User: The target is the HTH-type transcriptional regulator SarZ: MKNSKKYDSLKLSNQVCFPLYACSKEIVSQYTPYLKKLGLTYTQYIVMMVMWEDVSVSSRDLAAKVHLDYGTLTPVLKKLESIGYITRKRDPEDERLLILELTDKGEAIKDEALKIPPCIASCVGLNEEEFKMLYILTYKALNNMEGRKQ
The starting design is a 92-residue minibinder: SEDSLFGMSPAELEEALLGMFGYHFRTNRRLKRLMERFGATPENFDRFFRALWRKMAPALRRMLRRGRNLSEMIDALEDILEDFRRRGGYRQ

Backbone model:
Amino acid sequence: MKNSKKYDSLKLSNQVCFPLYACSKEIVSQYTPYLKKLGLTYTQYIVMMVMWEDVSVSSRDLAAKVHLDYGTLTPVLKKLESIGYITRKRDPEDERLLILELTDKGEAIKDEALKIPPCIASCVGLNEEEFKMLYILTYKALNNMEGRKQ
Amino acid sequence: SEDSLFGMSPAELEEALLGMFGYHFRTNRRLKRLMERFGATPENFDRFFRALWRKMAPALRRMLRRGRNLSEMIDALEDILEDFRRRGGYRQ
């Protein structure tokens, strides 16, 4: 018997998490034509989604919500400030932190973004039950990796 | 059991929802504020959620079937938490 199962876990096709990686990349690419019309990159867009929901947020809380480090987040915030969608002010109680606030201009583009989520959902092509299952399982995995459920 | 939801047994669903709501409890202001009103804290969240599940699993399953997204699930969760409180709520 020459077949050894010892190394099956090293085959790409047996990697349970590889489809999450590949799917994530493909989903991000599907956003490109829609976000170009808004003048946003994907990373700028997810920051704006937080700003549309929360209106005002610390840079620390934002970084945690969008899973970005400060090195990546800083140029994103500078760009959004330069185009007038947010303001950045130092936190008076901790000058190392910024308070980010949504501007009227940043609020105004929210209506133009409403078309994007349904279009992306259509491209992914899962039914409602499949989307819910994927949503629940991916957040379970994220929670576990942050050490709260291990 | 074949009475699964989203391909998960009731026990698997409890664990998945504990994880998913645990994540959002830390990051979603609306969910955090709502669950804190009913006694959830970062320190007790796991015990709180398991108590909620034990008393309210049928309502939580209906919430999952009917809610199209997290916002609609949070809408439904407020009534579920009110019922949970009326039944004694979380006690530590």
How does it sit on the target?

Advisor: The structures here are predicted, and every verdict on binding is computed from their interfaces rather than measured.

The binder's first helix lays L17, M20, Y23, H24 and R26 along a target helix, from Y135 to E146. Binder F6 rests against target E129, K132, M133 and I136, while binder T27 and R29 reach target K65 and D54, respectively. The backbone of binder L64, R65 and G67 hydrogen-bonds to target K132.

User: What does the first step, E15→I, do?

Advisor: Binder E15, in the first helix, only grazes target K140. The variant is a far poorer predicted binder, and no reliable placement on the target emerges. So light a contact does not explain the loss.

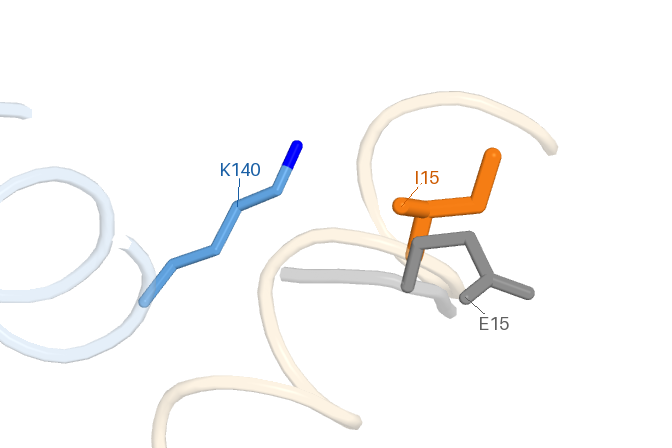
E15→I beside target K140, with the old side chain gray, the new one orange and the target residue blue. The close-ups each come from a single predicted structure, whose polar contacts are dashed; the description keeps to bonds found in a majority of the models.

User: And N28→R?

Advisor: Binder N28 sits in a loop, brushing target E53. This replacement comes out far behind in the prediction. Its binding position is uncertain, so the cause is unclear, but a nearby acid apparently does not guarantee that arginine will suit.

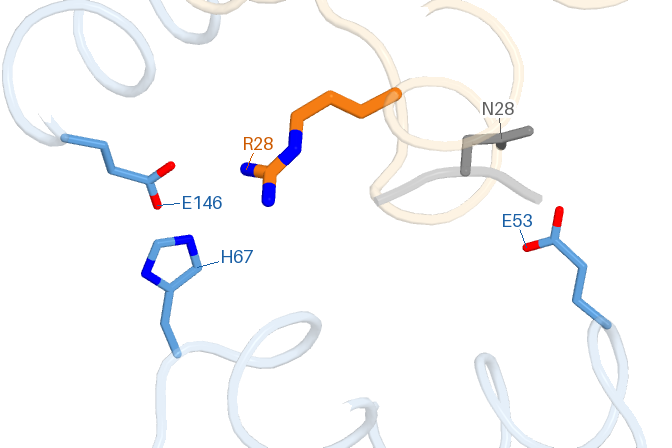
N28→R laid onto the earlier design's pose, with target E53, H67 and E146.

User: What about H24→W together with G67→W?

Advisor: Binder H24 hydrogen-bonds to target Y135 and lies against Y139, while the binder's loop residue G67 holds target K132 through its backbone. The pair is a poorer predicted binder than the start. W24 touches both tyrosines without the hydrogen bond, and W67 keeps its backbone bond while adding contact with K132 and Y135. Binder R29 loses its bonds to the backbone of target D54 and S56. The bulky rings may shift the binder, though neither can be blamed alone.

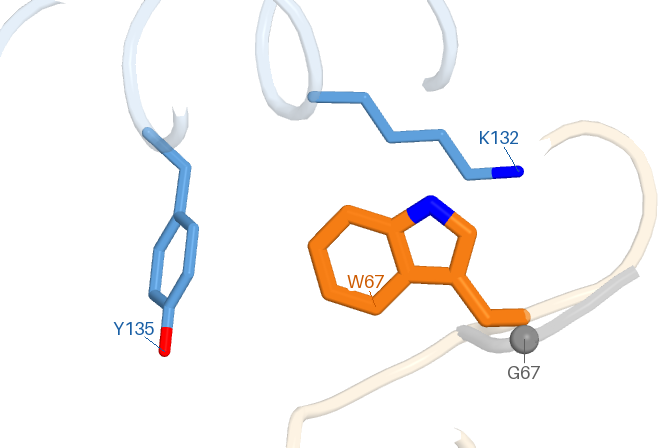
G67→W with target K132 and Y135.

User: How does A40→V fare?

Advisor: Binder A40 is a loop residue with no lasting target contact. The prediction is about level, and the starting design stays. Valine makes no lasting contact either, which probably explains the indifference.

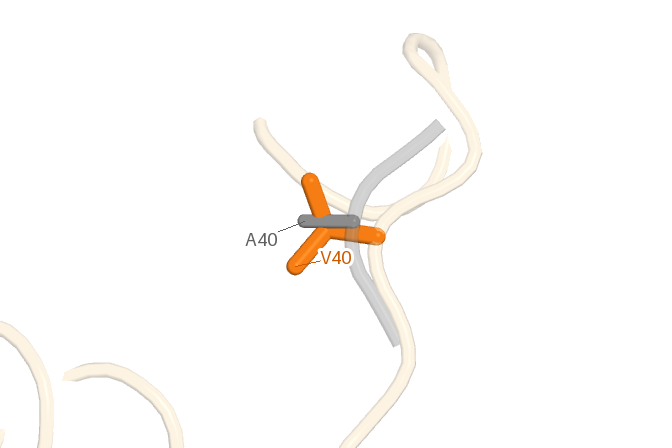
A40→V, with no target residue near enough to draw.

User: What if N28→R is combined with G67→A?

Advisor: Binder N28 lightly touches target E53, and binder G67 has its backbone bond to target K132. Together the replacements fall far behind in the prediction. R28 forms a salt bridge with E53 and A67 keeps the backbone bond, so these contacts don't explain the drop. Arginine is the likelier cause, given its result alone.

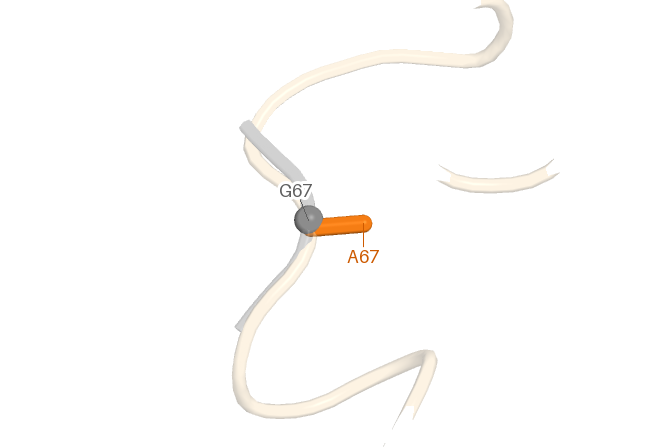
G67→A, with no target residue near enough to draw.

User: And L17→M with H24→M?

Advisor: Binder L17 leans on target I136, and binder H24 engages target Y135 and Y139. This is a much poorer predicted binder. M17 still meets I136, but M24 retains only Y139. Binder Y23 loses its hydrogen bonds to target H67 and N143, and binder T27 trades its bond to target K65 for simple contact. Losing histidine's bond may unsettle the helix, though this step cannot separate the replacements.

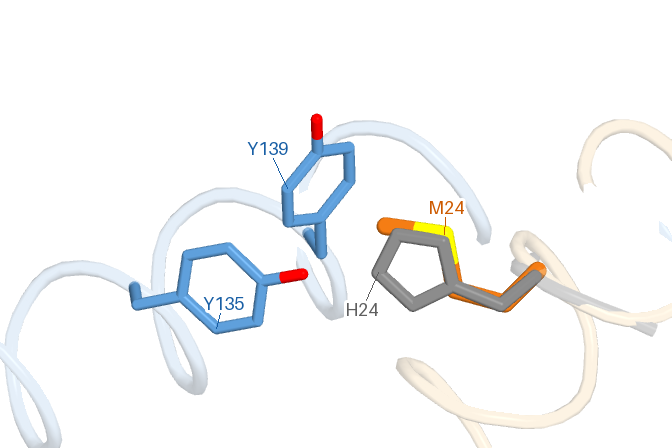
H24→M with target Y135 and Y139.

User: What happens with F6→H?

Advisor: Binder F6 reaches from a loop to target E129, K132, M133 and I136. Histidine comes out far behind in the prediction, with no dependable docking. A more polar ring probably suits the greasy methionine and isoleucine poorly.

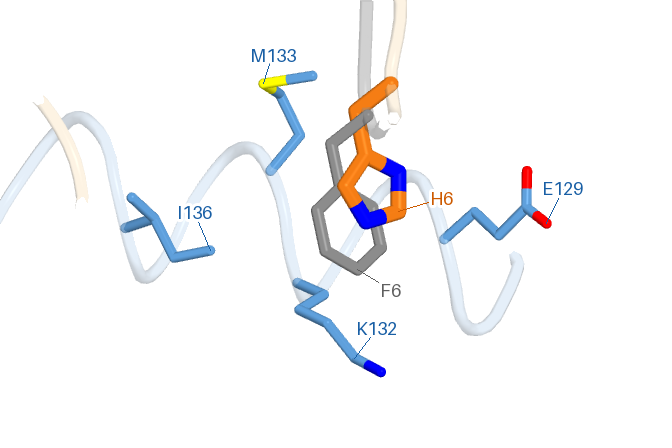
F6→H with target E129, K132, M133 and I136.

User: And R29→W?

Advisor: Binder R29, in the second helix, makes a salt bridge with target D54 and hydrogen-bonds to the backbone of D54 and S56. The result is a far poorer predicted binder that cannot be placed with confidence. A large, mostly nonpolar ring is plausibly a bad match for this polar patch.

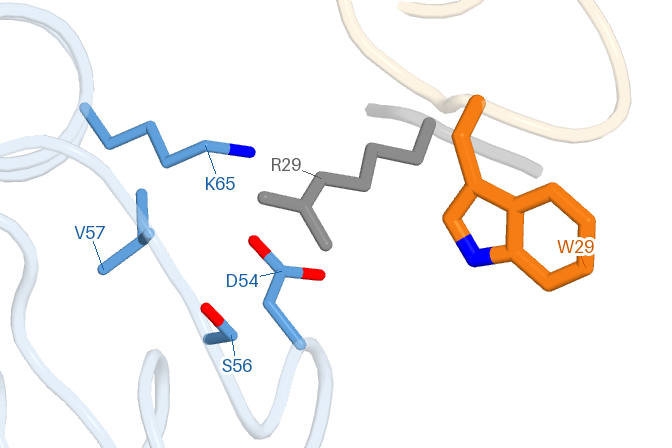
R29→W laid onto the earlier design's pose, with target D54, S56, V57 and K65.

User: What does T27→E do?

Advisor: Binder T27 ends the first helix, its backbone bonded to target K65. In the prediction, glutamate lands far behind, and the complex is uncertain. Pairing with the lysine might seem attractive, but the original bond needed no side-chain charge. The contacts leave the loss unexplained.

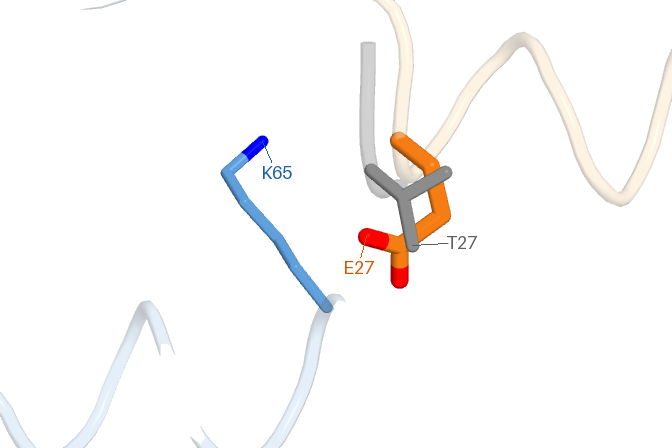
T27→E with target K65.

User: How about L70→R?

Advisor: Binder L70, in the fourth helix, just reaches target Y135. Arginine makes a much poorer predicted binder, without a trustworthy position on the target. It may bring charge to a spot that needs nonpolar packing.

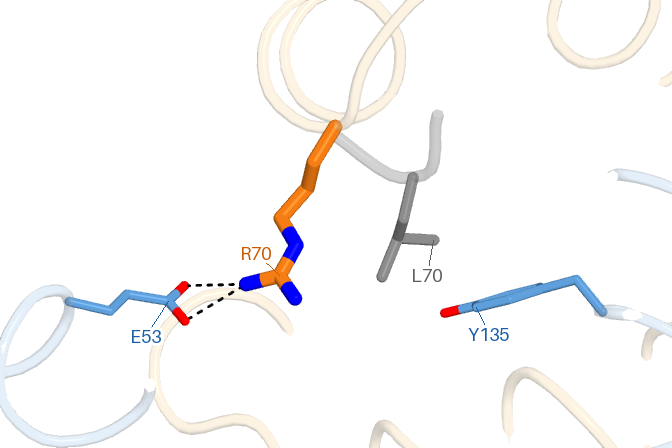
L70→R with target E53 and Y135.

User: And F6→H with H24→K?

Advisor: Binder F6 covers the patch around target M133, and binder H24 bonds to target Y135. This pair trails far behind the start in the prediction, with no convincing arrangement. F6→H did that alone, so lysine's share is unknown.

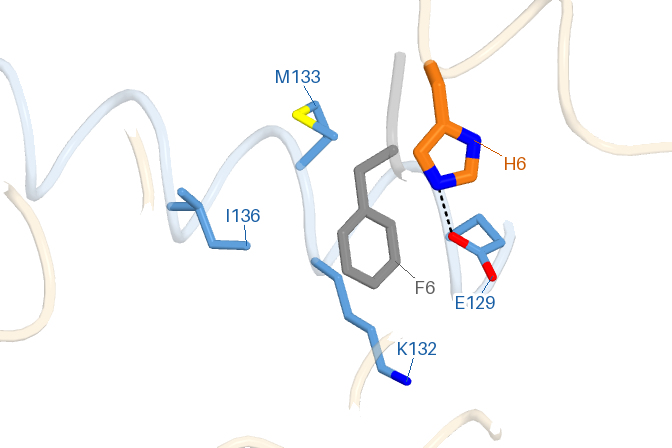
F6→H with target E129, K132, M133 and I136.

User: What about F6→L with L70→F?

Advisor: Binder F6 touches target E129, K132, M133 and I136, while binder L70 skims target Y135. The pair is a better predicted binder and becomes the best design so far, carrying both replacements forward. L6 keeps those contacts except I136, which binder L64 now meets, and F70 settles against Y135. Leucine probably preserves the nonpolar character that histidine lacked, while phenylalanine offers the tyrosine a broader face. Neither earns the credit alone.

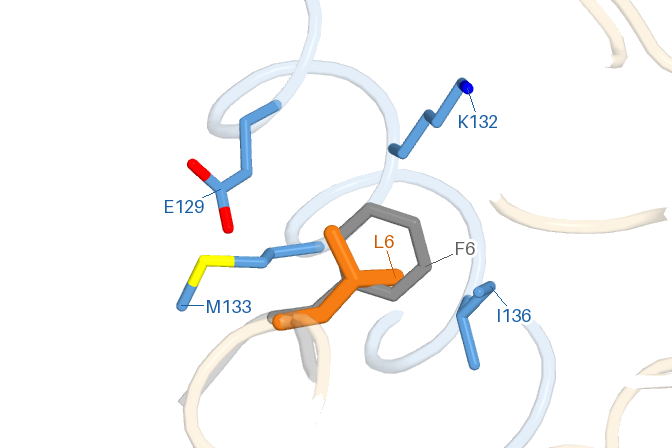
F6→L with target E129, K132, M133 and I136.

User: From there, what do M8→S and G22→E do?

Advisor: Binder M8, in a loop, grazes target L137, and binder G22, in the first helix, grazes target N143. The variant comes out far behind the best design so far in the prediction, and its placement is unreliable. Serine removes nonpolar surface and glutamate adds bulk and charge, so either could be responsible.

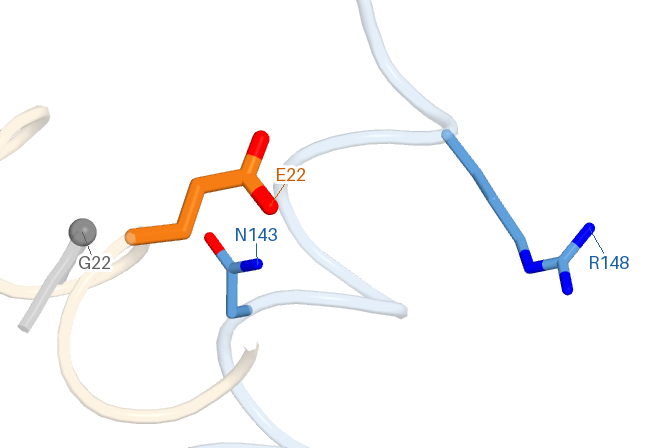
G22→E with target N143 and R148.

User: And A16→L with M73→S?

Advisor: Binder A16, in the first helix, lightly touches target I136 and K140, and binder M73, in the fourth, brushes target K132. This is a far poorer predicted binder. L16 presses against target I136, L137 and K140, and binder M8 gains target M133, but S73 has no lasting contact. Leucine may crowd the interface, or serine may remove useful support.

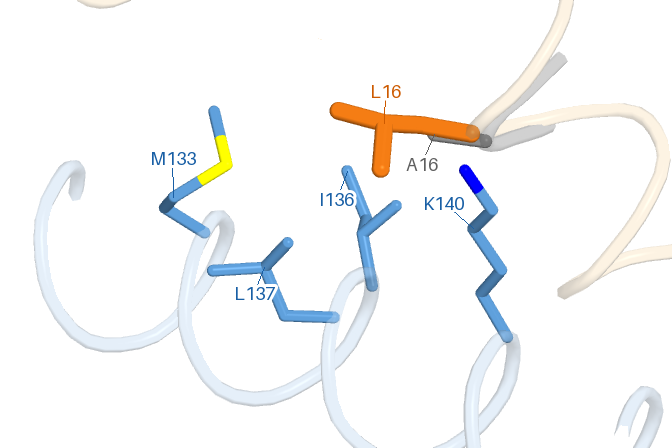
A16→L with target M133, I136, L137 and K140.

User: What does R29→T do?

Advisor: Here binder R29 lies against target D54 and bonds to the backbone of D54 and S56. Threonine comes out ahead in the prediction and joins the best design so far. T29 hydrogen-bonds to target D54 and K65. Considering tryptophan's result too, this site seems to favor compact hydrogen-bonding groups, with no need for positive charge.

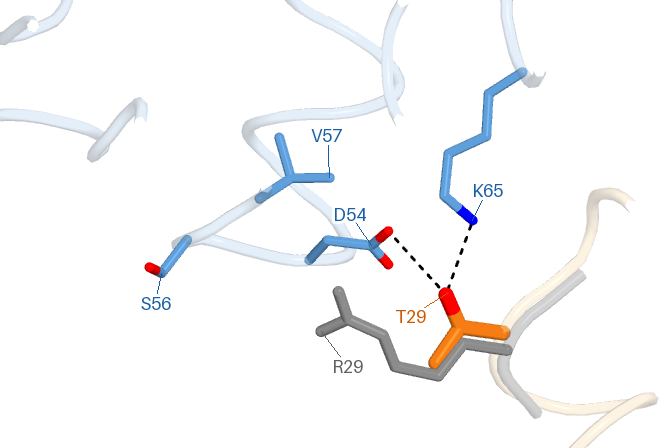
R29→T with target D54, S56, V57 and K65.

User: And A16→V?

Advisor: Binder A16 has only glancing contact with target I136 and K140. Valine gives a poorer predicted binder and is not kept. It sits more fully against both, and binder M8 and L64 gain contact with target L137 and K132, respectively, but binder L17 loses target I136. As may be true of leucine here, the extra bulk seems to disturb the fit.

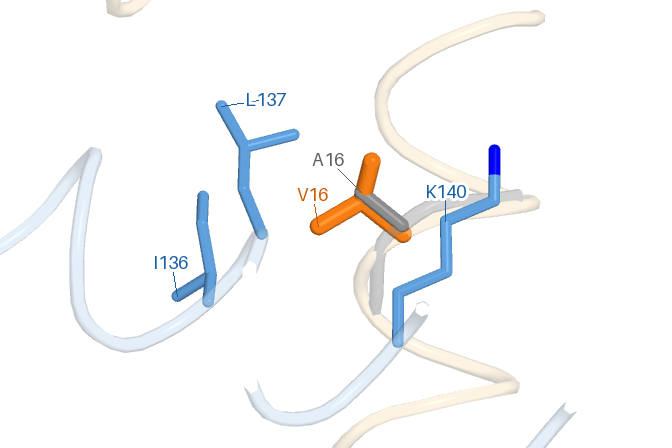
A16→V with target I136, L137 and K140.

User: Which design is best overall?

Advisor: The one carrying F6→L, R29→T and L70→F, a better predicted binder than the start, with a confidently modelled interface. Its sequence is: SEDSLLGMSPAELEEALLGMFGYHFRTNTRLKRLMERFGATPENFDRFFRALWRKMAPALRRMLRRGRNFSEMIDALEDILEDFRRRGGYRQ

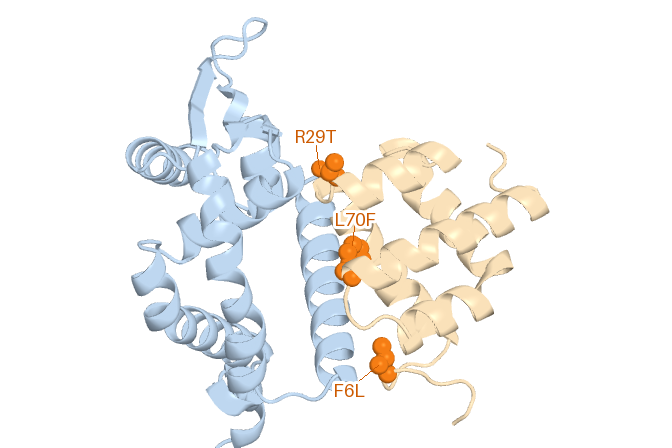
The whole final complex, target pale blue and binder pale orange, with the side chains from F6→L, R29→T and L70→F as orange spheres.

User: What does this target want from a binder?

Advisor: The predictions favor a helix with nonpolar L17 and M20 over target I136, aromatic Y23 against target Y139 and L142, and polar partners alongside: H24 for target Y135, and R26 for target N143 and E146. Around it, they favor nonpolar binder residues at 6 and 70, best seen as leucine paired with phenylalanine, and a small hydrogen-bonding residue at 29. The binder's backbone holds target K65 from position 27, and target K132 from 64, 65 and 67.

On the binder, they disfavor histidine at 6, isoleucine at 15, glutamate at 27, arginine at 28 or 70, tryptophan at 29 and added bulk at 16. Replacing H24 also looks risky, though it was only changed in pairs. Added contact is no sure gain in these predictions, especially when existing hydrogen bonds or packing give way.